# Designing a nanobody against ribosomal protein bS6

The target is small ribosomal subunit protein bS6 from Alphaproteobacteria.

Target sequence: MPLYESVIICRQDITKNQLDNIISEFKNLIENENGKILTEEYWGLKNLAYEISKNKKAHYSFIVLETLPEKIDEYERKLRLHEDIIRFMTVRIKSFDGKQSIMIDSNNNEVN

Starting nanobody, numbered sequentially rather than by an antibody scheme: EVQLVESGGGLVQAGGSLRLSCVASGITGDPSLQAWYRQPPGNERDWVATIYYDIPMYADSVKGRFTVSRDNAKNTLYLQMNSLEPEDTATYYCWDYRNQIWGQGTLVTVSS

Folding the sequences together gives this model.
């Protein structure tokens, strides 16, 4: 089954609990169709390059998932309709080595 | 072997501009995520900016002044730094998620 990276960008005014519920909804959508979630990362509340729908910041979530290409169309359709999601990107990748990113919070400063 | 080499650092007066480059060699395929960090003298390495495909992210301290971009044909990550301040003085490093590697850094000195 193909692998995908999925970035979900949510409006700044939601709480972390609301974000967790949104992310769980989309993870369940994949898992209920016999897909797999390989990793999930929260990158934090980050500045946008420009204002989107009156947001100057947004919540960034990153997911690596495994599913069939035809299931991605429905996944993206539901992402597009969600009122709290202001941007998303889904990219097919060739492989995933299981390593986490160092994105953006204190975890990204492991260089000594 | 994969290597990252930063360049473009130097001495610049406050209010000036510099463009940093990070050239990647030995990388195959598209990078998903690459980032700029900086280490001010005597301090820890701090996050500056990240680009995920075409989605940039910025630290609060550089938003509106710095622009991260990438040219995949040249395997080069860029940081355009405008309106430089003495507090931007640091060694600037690039980082690549897929290979989990850092460059060796390029020194930026901003004089008042």

Every structure and outcome here is a computed prediction, not a laboratory measurement.

## 1. I55V

What happens when I55V trims a carbon from the binder's CDR2? The candidate is predicted to bind more weakly. Isoleucine rests against the target's I9, R87 and M89, whereas with valine the nanobody cannot be placed reliably. This patch may need isoleucine's reach, and the starting design remains the current lead.

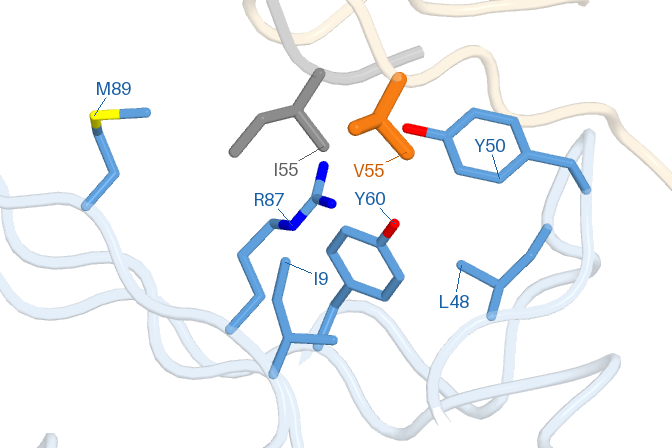
I55V near target I9, R87 and M89, with the old side chain gray, the new one orange and target residues blue. These views use one predicted model apiece and draw its polar contacts as dashes; the text follows the consensus of the predictions, so the two can differ.

## 2. A59I

Does extra bulk in CDR2, through A59I, make a difference? Predicted binding is about the same, so alanine stays. Either side chain only grazes target N47, which suggests that size matters little here. Binder Y37 loses its hydrogen bond to the backbone of target I102 at no evident cost.

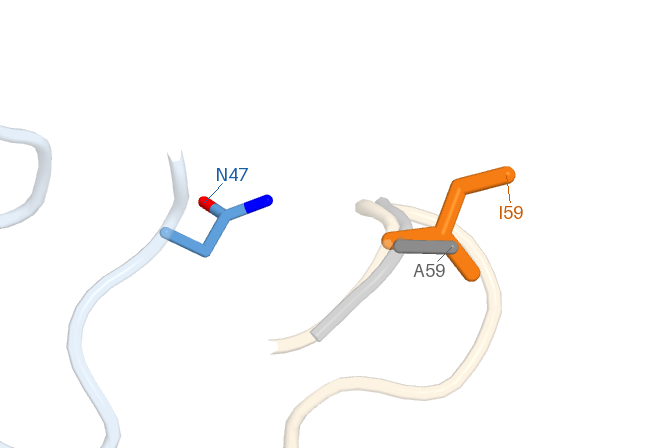
A59I beside target N47.

## 3. L33Y

How does an aromatic ring fare in CDR1, with L33Y? The substitution is expected to hurt and is dropped. Leucine nestles against target W43 and M103, while the tyrosine version has no dependable docked arrangement. Perhaps the larger ring and its polar hydroxyl fit poorly between those hydrophobic neighbours.

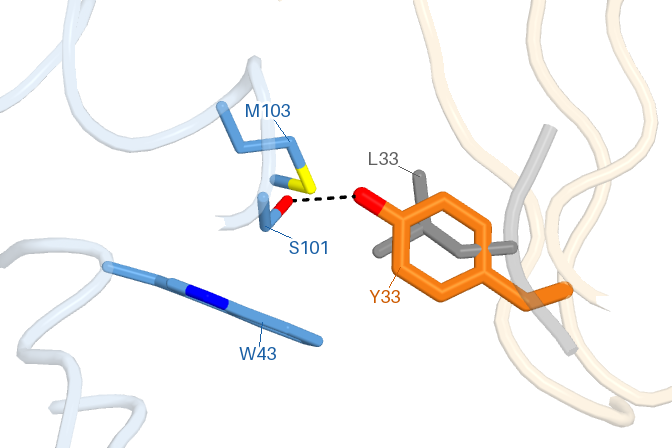
L33Y with target W43, S101 and M103.

## 4. Y52M and R98N

What if Y52M in CDR2 accompanies R98N in CDR3? The pair scores below the current lead. Binder Y52 hydrogen-bonds to target E5 and lies against V7, W43, F62 and M89, while binder R98 forms a salt bridge with that same glutamate. Removing both hydroxyl and positive charge plausibly leaves E5 poorly partnered, but the new geometry is uncertain and neither substitution can be blamed alone.

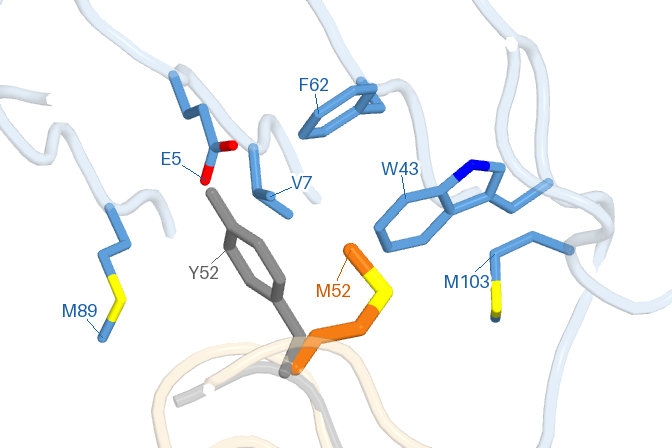
Y52M, laid onto the earlier pose, among target E5, V7, W43, F62 and M89.

## 5. Y53M and R98Y

Suppose Y53M takes a ring out of CDR2 while R98Y adds one to CDR3: what follows? The modelled interaction gets weaker, and neither is kept. Binder Y53 covers M89 and V91 on a target strand, and tyrosine at 98 cannot form arginine's salt bridge to target E5. Either loss could matter, though there is no trustworthy new structure to inspect.

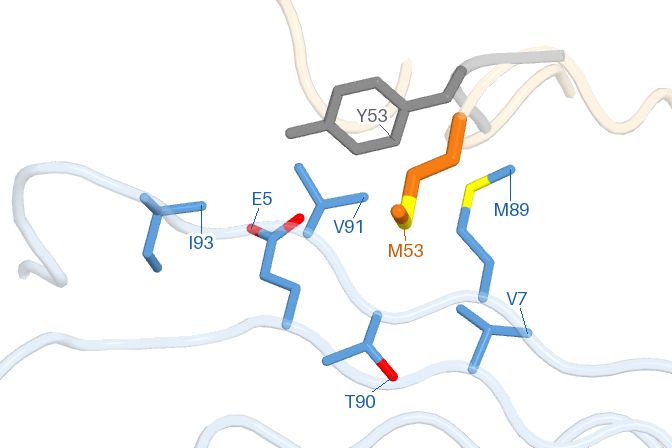
Y53M, superimposed on the earlier pose, near target M89 and V91.

## 6. Y58F

Can removing a hydroxyl from CDR2, as Y58F does, shift the result? Yes, it is predicted to strengthen binding, and this candidate becomes the current lead. Backbone hydrogen bonding to target N47 persists, the ring now leans on target A49, and binder M57 gains contact with target K46. A less polar ring may settle more comfortably against alanine's methyl group.

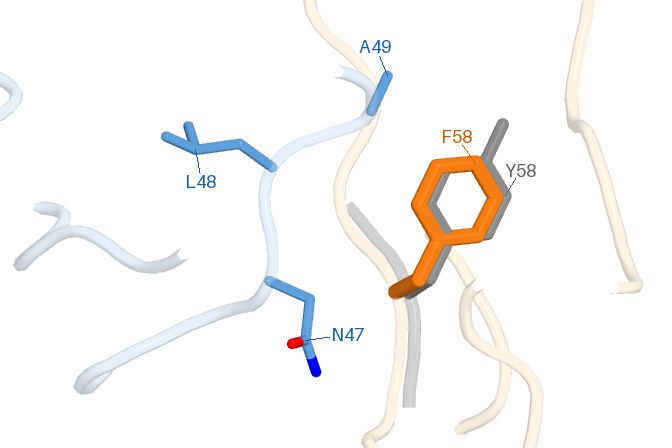
Y58F alongside target N47, L48 and A49.

## 7. W95L and R98P

What do W95L and R98P do together in CDR3? They are predicted to weaken binding greatly. The tryptophan lying against target I102 and the arginine paired with target E5 both go, and no convincing complex emerges. Proline might also constrain the loop, but its effect is not isolated.

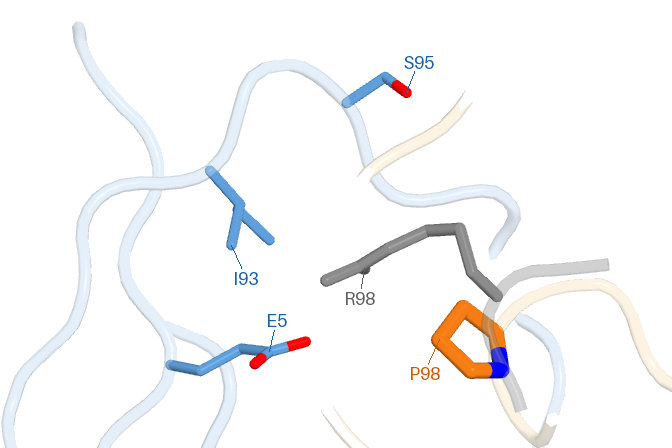
R98P, overlaid on the earlier pose, with target E5, I93 and S95.

## 8. W95L and R98V

Is the answer different when W95L comes with R98V? No, this candidate also scores far below the current lead. Again the residues that meet target I102 and E5 are replaced, and the binder's placement is unresolved. Proline's rigidity therefore cannot explain both results; the smaller side chain at 95, the missing charge at 98, or both are likelier causes.

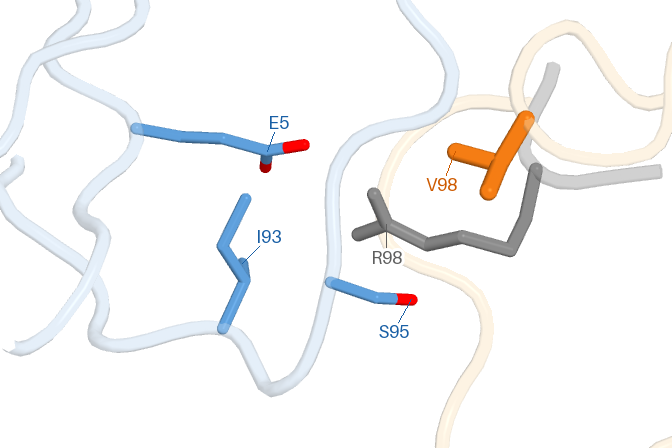
R98V, placed on the earlier pose, near target E5, I93 and S95.

## 9. S32H

What about a larger polar residue in CDR1, through S32H? The candidate scores level with the current lead and is not adopted. Serine merely brushes target E5, and histidine finds no lasting partner. Binder Y52 gains contact with target W43, while binder Y37, W47 and Y97 lose packing against target I102, M103 and F62, respectively.

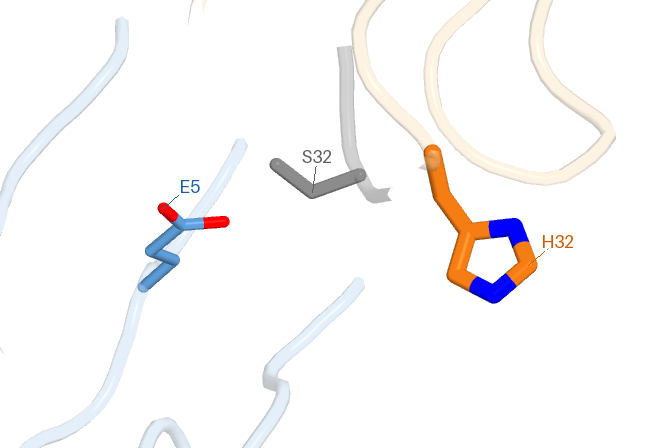
S32H near target E5.

## 10. P56L and Y97N

Where do P56L in CDR2 and Y97N in CDR3 take the design? It is predicted to bind more tightly, and both substitutions are carried forward. Leucine touches target A49, as proline does. Tyrosine at 97 meets target F62, Q100 and S101 and hydrogen-bonds to the K99 backbone; asparagine keeps S101 and bonds to the I102 backbone instead.

Elsewhere, binder D30 engages target I93 and K94, while binder Y37 loses its bond to target I102, and binder Y52 and I55 lose packing on target F62 and R87. A small amide may suit the target loop's accessible backbone, but the credit belongs to the pair.

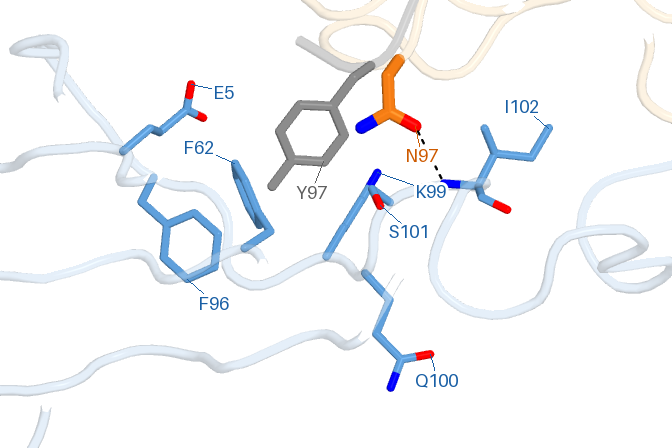
Y97N among target F62, K99, Q100, S101 and I102.

## 11. D54Y

How does exchanging charge for a ring, with D54Y in CDR2, turn out? The modelled interaction gets much weaker, so aspartate stays. It holds target R87 through a salt bridge and a backbone hydrogen bond, whereas tyrosine only rests on target M89. Binder Q100 also loses its bond to the backbone of target Q100. Added packing apparently cannot replace the charge pairing.

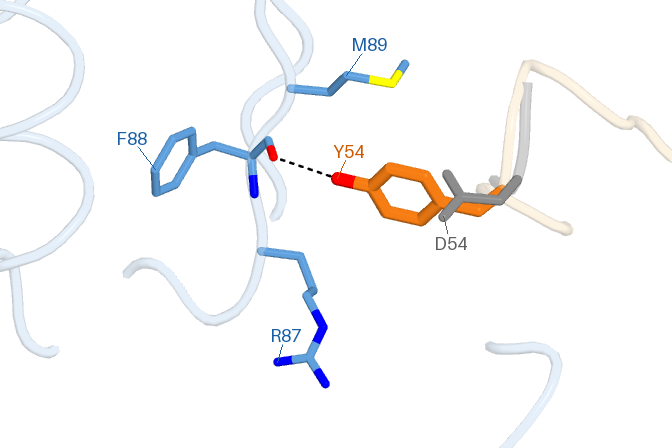
D54Y beside target R87, F88 and M89.

## 12. D30L

What comes of making CDR1 more hydrophobic with D30L? It is predicted to weaken binding and is set aside. Aspartate sits against target I93 and K94 and hydrogen-bonds to the K94 backbone. Leucine makes no persistent contact, perhaps because its side chain cannot accept that bond.

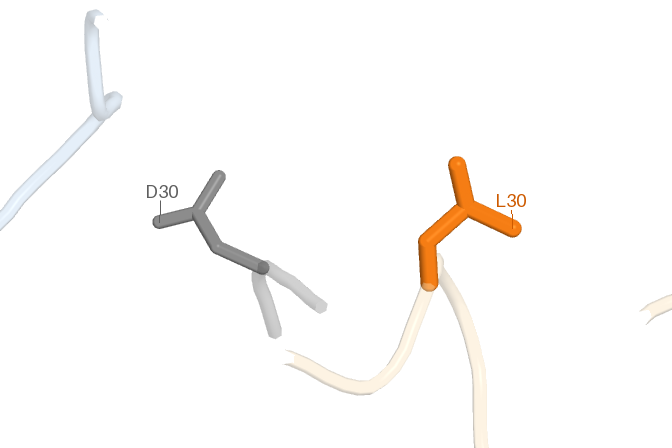
D30L, with the old binder laid onto the new pose and no target residue close enough to draw.

## 13. M57I and F58Y

What if M57I puts a branched side chain in CDR2 while F58Y restores the original tyrosine? The candidate scores above the current lead and replaces it. Isoleucine retains methionine's contacts with target W43, K46 and Y60 but gives up M103. Tyrosine keeps the backbone bond to target N47 and leaves A49.

Binder K63 gains a hydrogen bond to the backbone of target L48, and binder I55 parts from target Y60. Since phenylalanine scores better at 58 in the earlier comparison, isoleucine may drive this gain, but it is never tested alone.

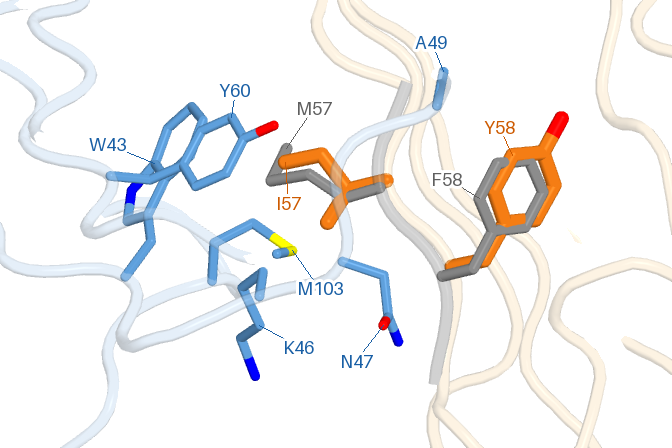
M57I and F58Y with target W43, K46, N47, A49, Y60 and M103.

## 14. D54G and I55L

How does CDR2 respond to D54G and I55L side by side? The candidate is predicted to bind far more weakly, and its docking is uncertain. Glycine removes the charge that pairs with target R87, while leucine reshapes the side chain lying on target V7 and M89. The result agrees with the earlier sensitivity of both positions without separating their effects.

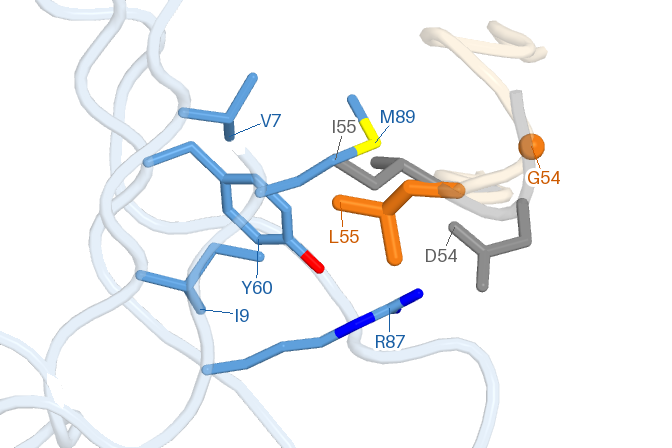
D54G and I55L, laid onto the earlier pose, near target V7, I9, R87 and M89.

## 15. Y53W and W95R

What happens when Y53W enlarges a CDR2 ring and W95R adds charge to CDR3? Predicted binding is essentially unchanged, and the current lead stands. Tryptophan at 53 covers target M89 and V91 as tyrosine does. Arginine at 95 preserves contact with target I102 and adds a salt bridge to target D105.

Binder L33 and N97 take over from Y37 and W102 in packing against target I102, and binder Q100 slips off target K99. The gains and losses may simply cancel.

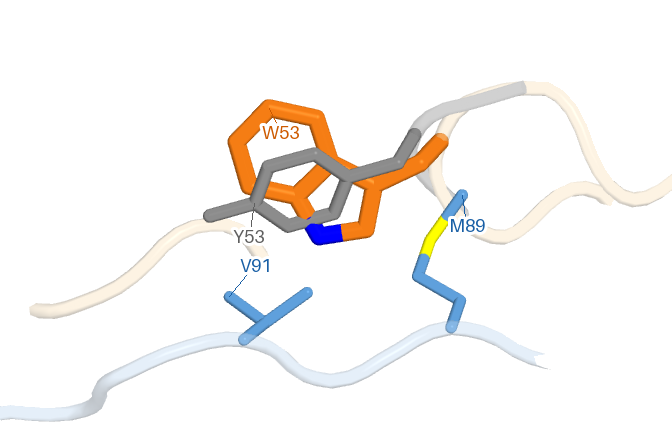
Y53W against target M89 and V91.

## 16. D30E

Does length matter when charge is preserved, as in D30E? It does: the modelled interaction gets weaker, and aspartate is retained. Glutamate fails to maintain the contacts with target I93 and K94, and binder D54 loses its backbone hydrogen bond to target R87. Taken with D30L, this suggests that the site needs a short hydrogen-bond acceptor.

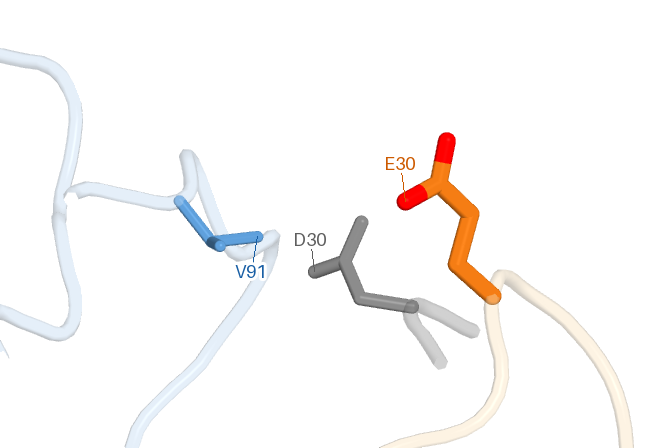
D30E near target V91, with the old binder laid onto the new pose.

## 17. W95F and R98H

How do W95F and R98H fare together in CDR3? They are expected to hurt, and neither is kept. Phenylalanine still meets target I102, and binder Y58 gains contact with target A49. Histidine, however, only skims target D97 and lacks arginine's salt bridge to target E5. Being shorter and mostly uncharged, it is a plausible cause, though the smaller ring at 95 may contribute.

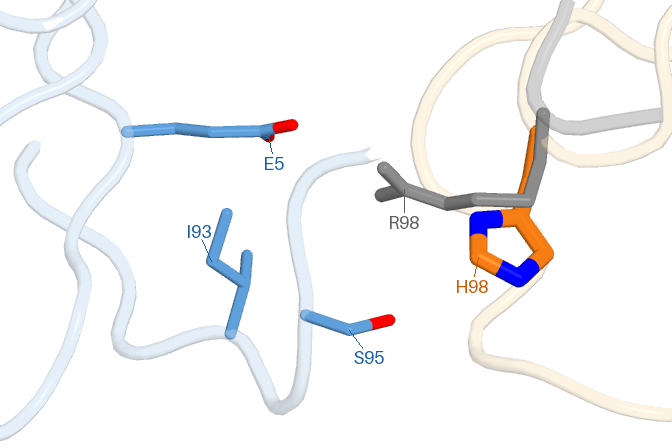
R98H with target E5, I93 and S95.

## 18. D30R and Y53W

What does reversing a CDR1 charge with D30R do alongside Y53W? The candidate scores far below the current lead. Tryptophan keeps tyrosine's contacts with target M89 and V91, but arginine abandons target I93 and K94 and hardly reaches V91 and R92. Binder D54 loses its backbone bond to target R87, while binder Y58 picks up target A49. Suspicion falls on D30R, since Y53W is tolerated in another pairing, but this remains an inference.

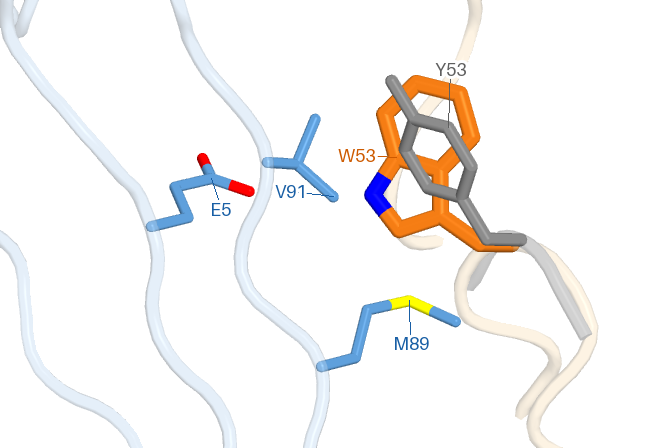
Y53W near target E5, M89 and V91.

## 19. Y52K and L56M

What results from combining Y52K and L56M in CDR2? They are predicted to weaken binding sharply, and both are discarded. Binder Y52 hydrogen-bonds to target E5 and lies on V7 and M89, whereas binder L56 makes only glancing contacts. Lysine could in principle pair with the glutamate, yet no reliable complex appears. Losing the ring is a reasonable explanation, though L56M cannot be excluded.

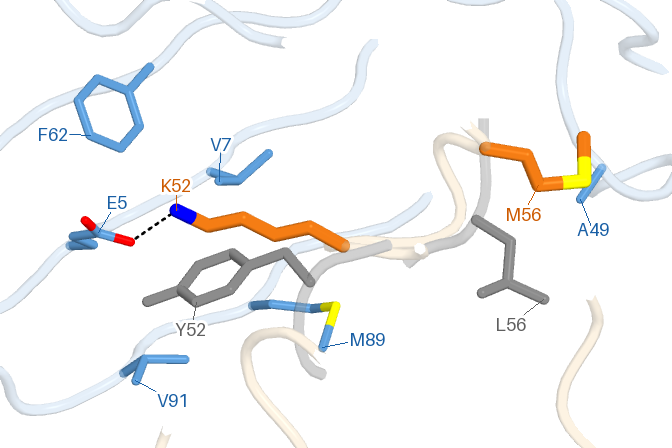
Y52K and L56M among target E5, V7, A49 and M89.

## What this target wants from a binder

The best design is candidate 13, which differs from the start by P56L, M57I and Y97N. It scores far above the starting nanobody, and its interface is predicted with moderate confidence.

Final sequence: EVQLVESGGGLVQAGGSLRLSCVASGITGDPSLQAWYRQPPGNERDWVATIYYDILIYADSVKGRFTVSRDNAKNTLYLQMNSLEPEDTATYYCWDNRNQIWGQGTLVTVSS

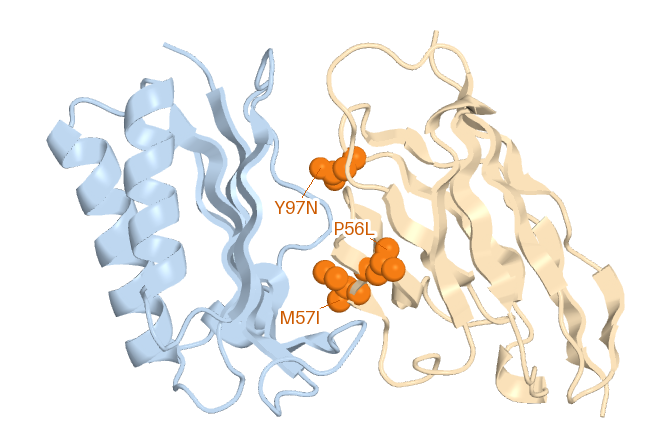
The whole final complex, with the target pale blue, the binder pale orange and side chains that differ from the start as orange spheres.

The predictions favor complementary charges on the target's strands, with binder D54 facing target R87 and binder R98 facing target E5. Nearby, they favor tyrosine at binder position 52, which both packs and hydrogen-bonds, an aromatic ring at 53 over target M89 and V91, and isoleucine at 55. Hydrophobic binder residues L33 and I57 cover target W43. Support for positions 52, 53, 57 and 98 comes only from paired substitutions.

Along the target's loops, the favored design uses short polar side chains to reach the backbone: binder D30 to target K94, and binder N97, introduced together with L56, to target I102. Binder position 95 appears to need a side chain large enough to lie against I102.

The predictions argue against removing either of those charge pairs, replacing the binder's D30 even with glutamate, enlarging its L33 to tyrosine or shortening its I55. Added bulk at the binder's peripheral positions 32 and 59 brings no predicted benefit.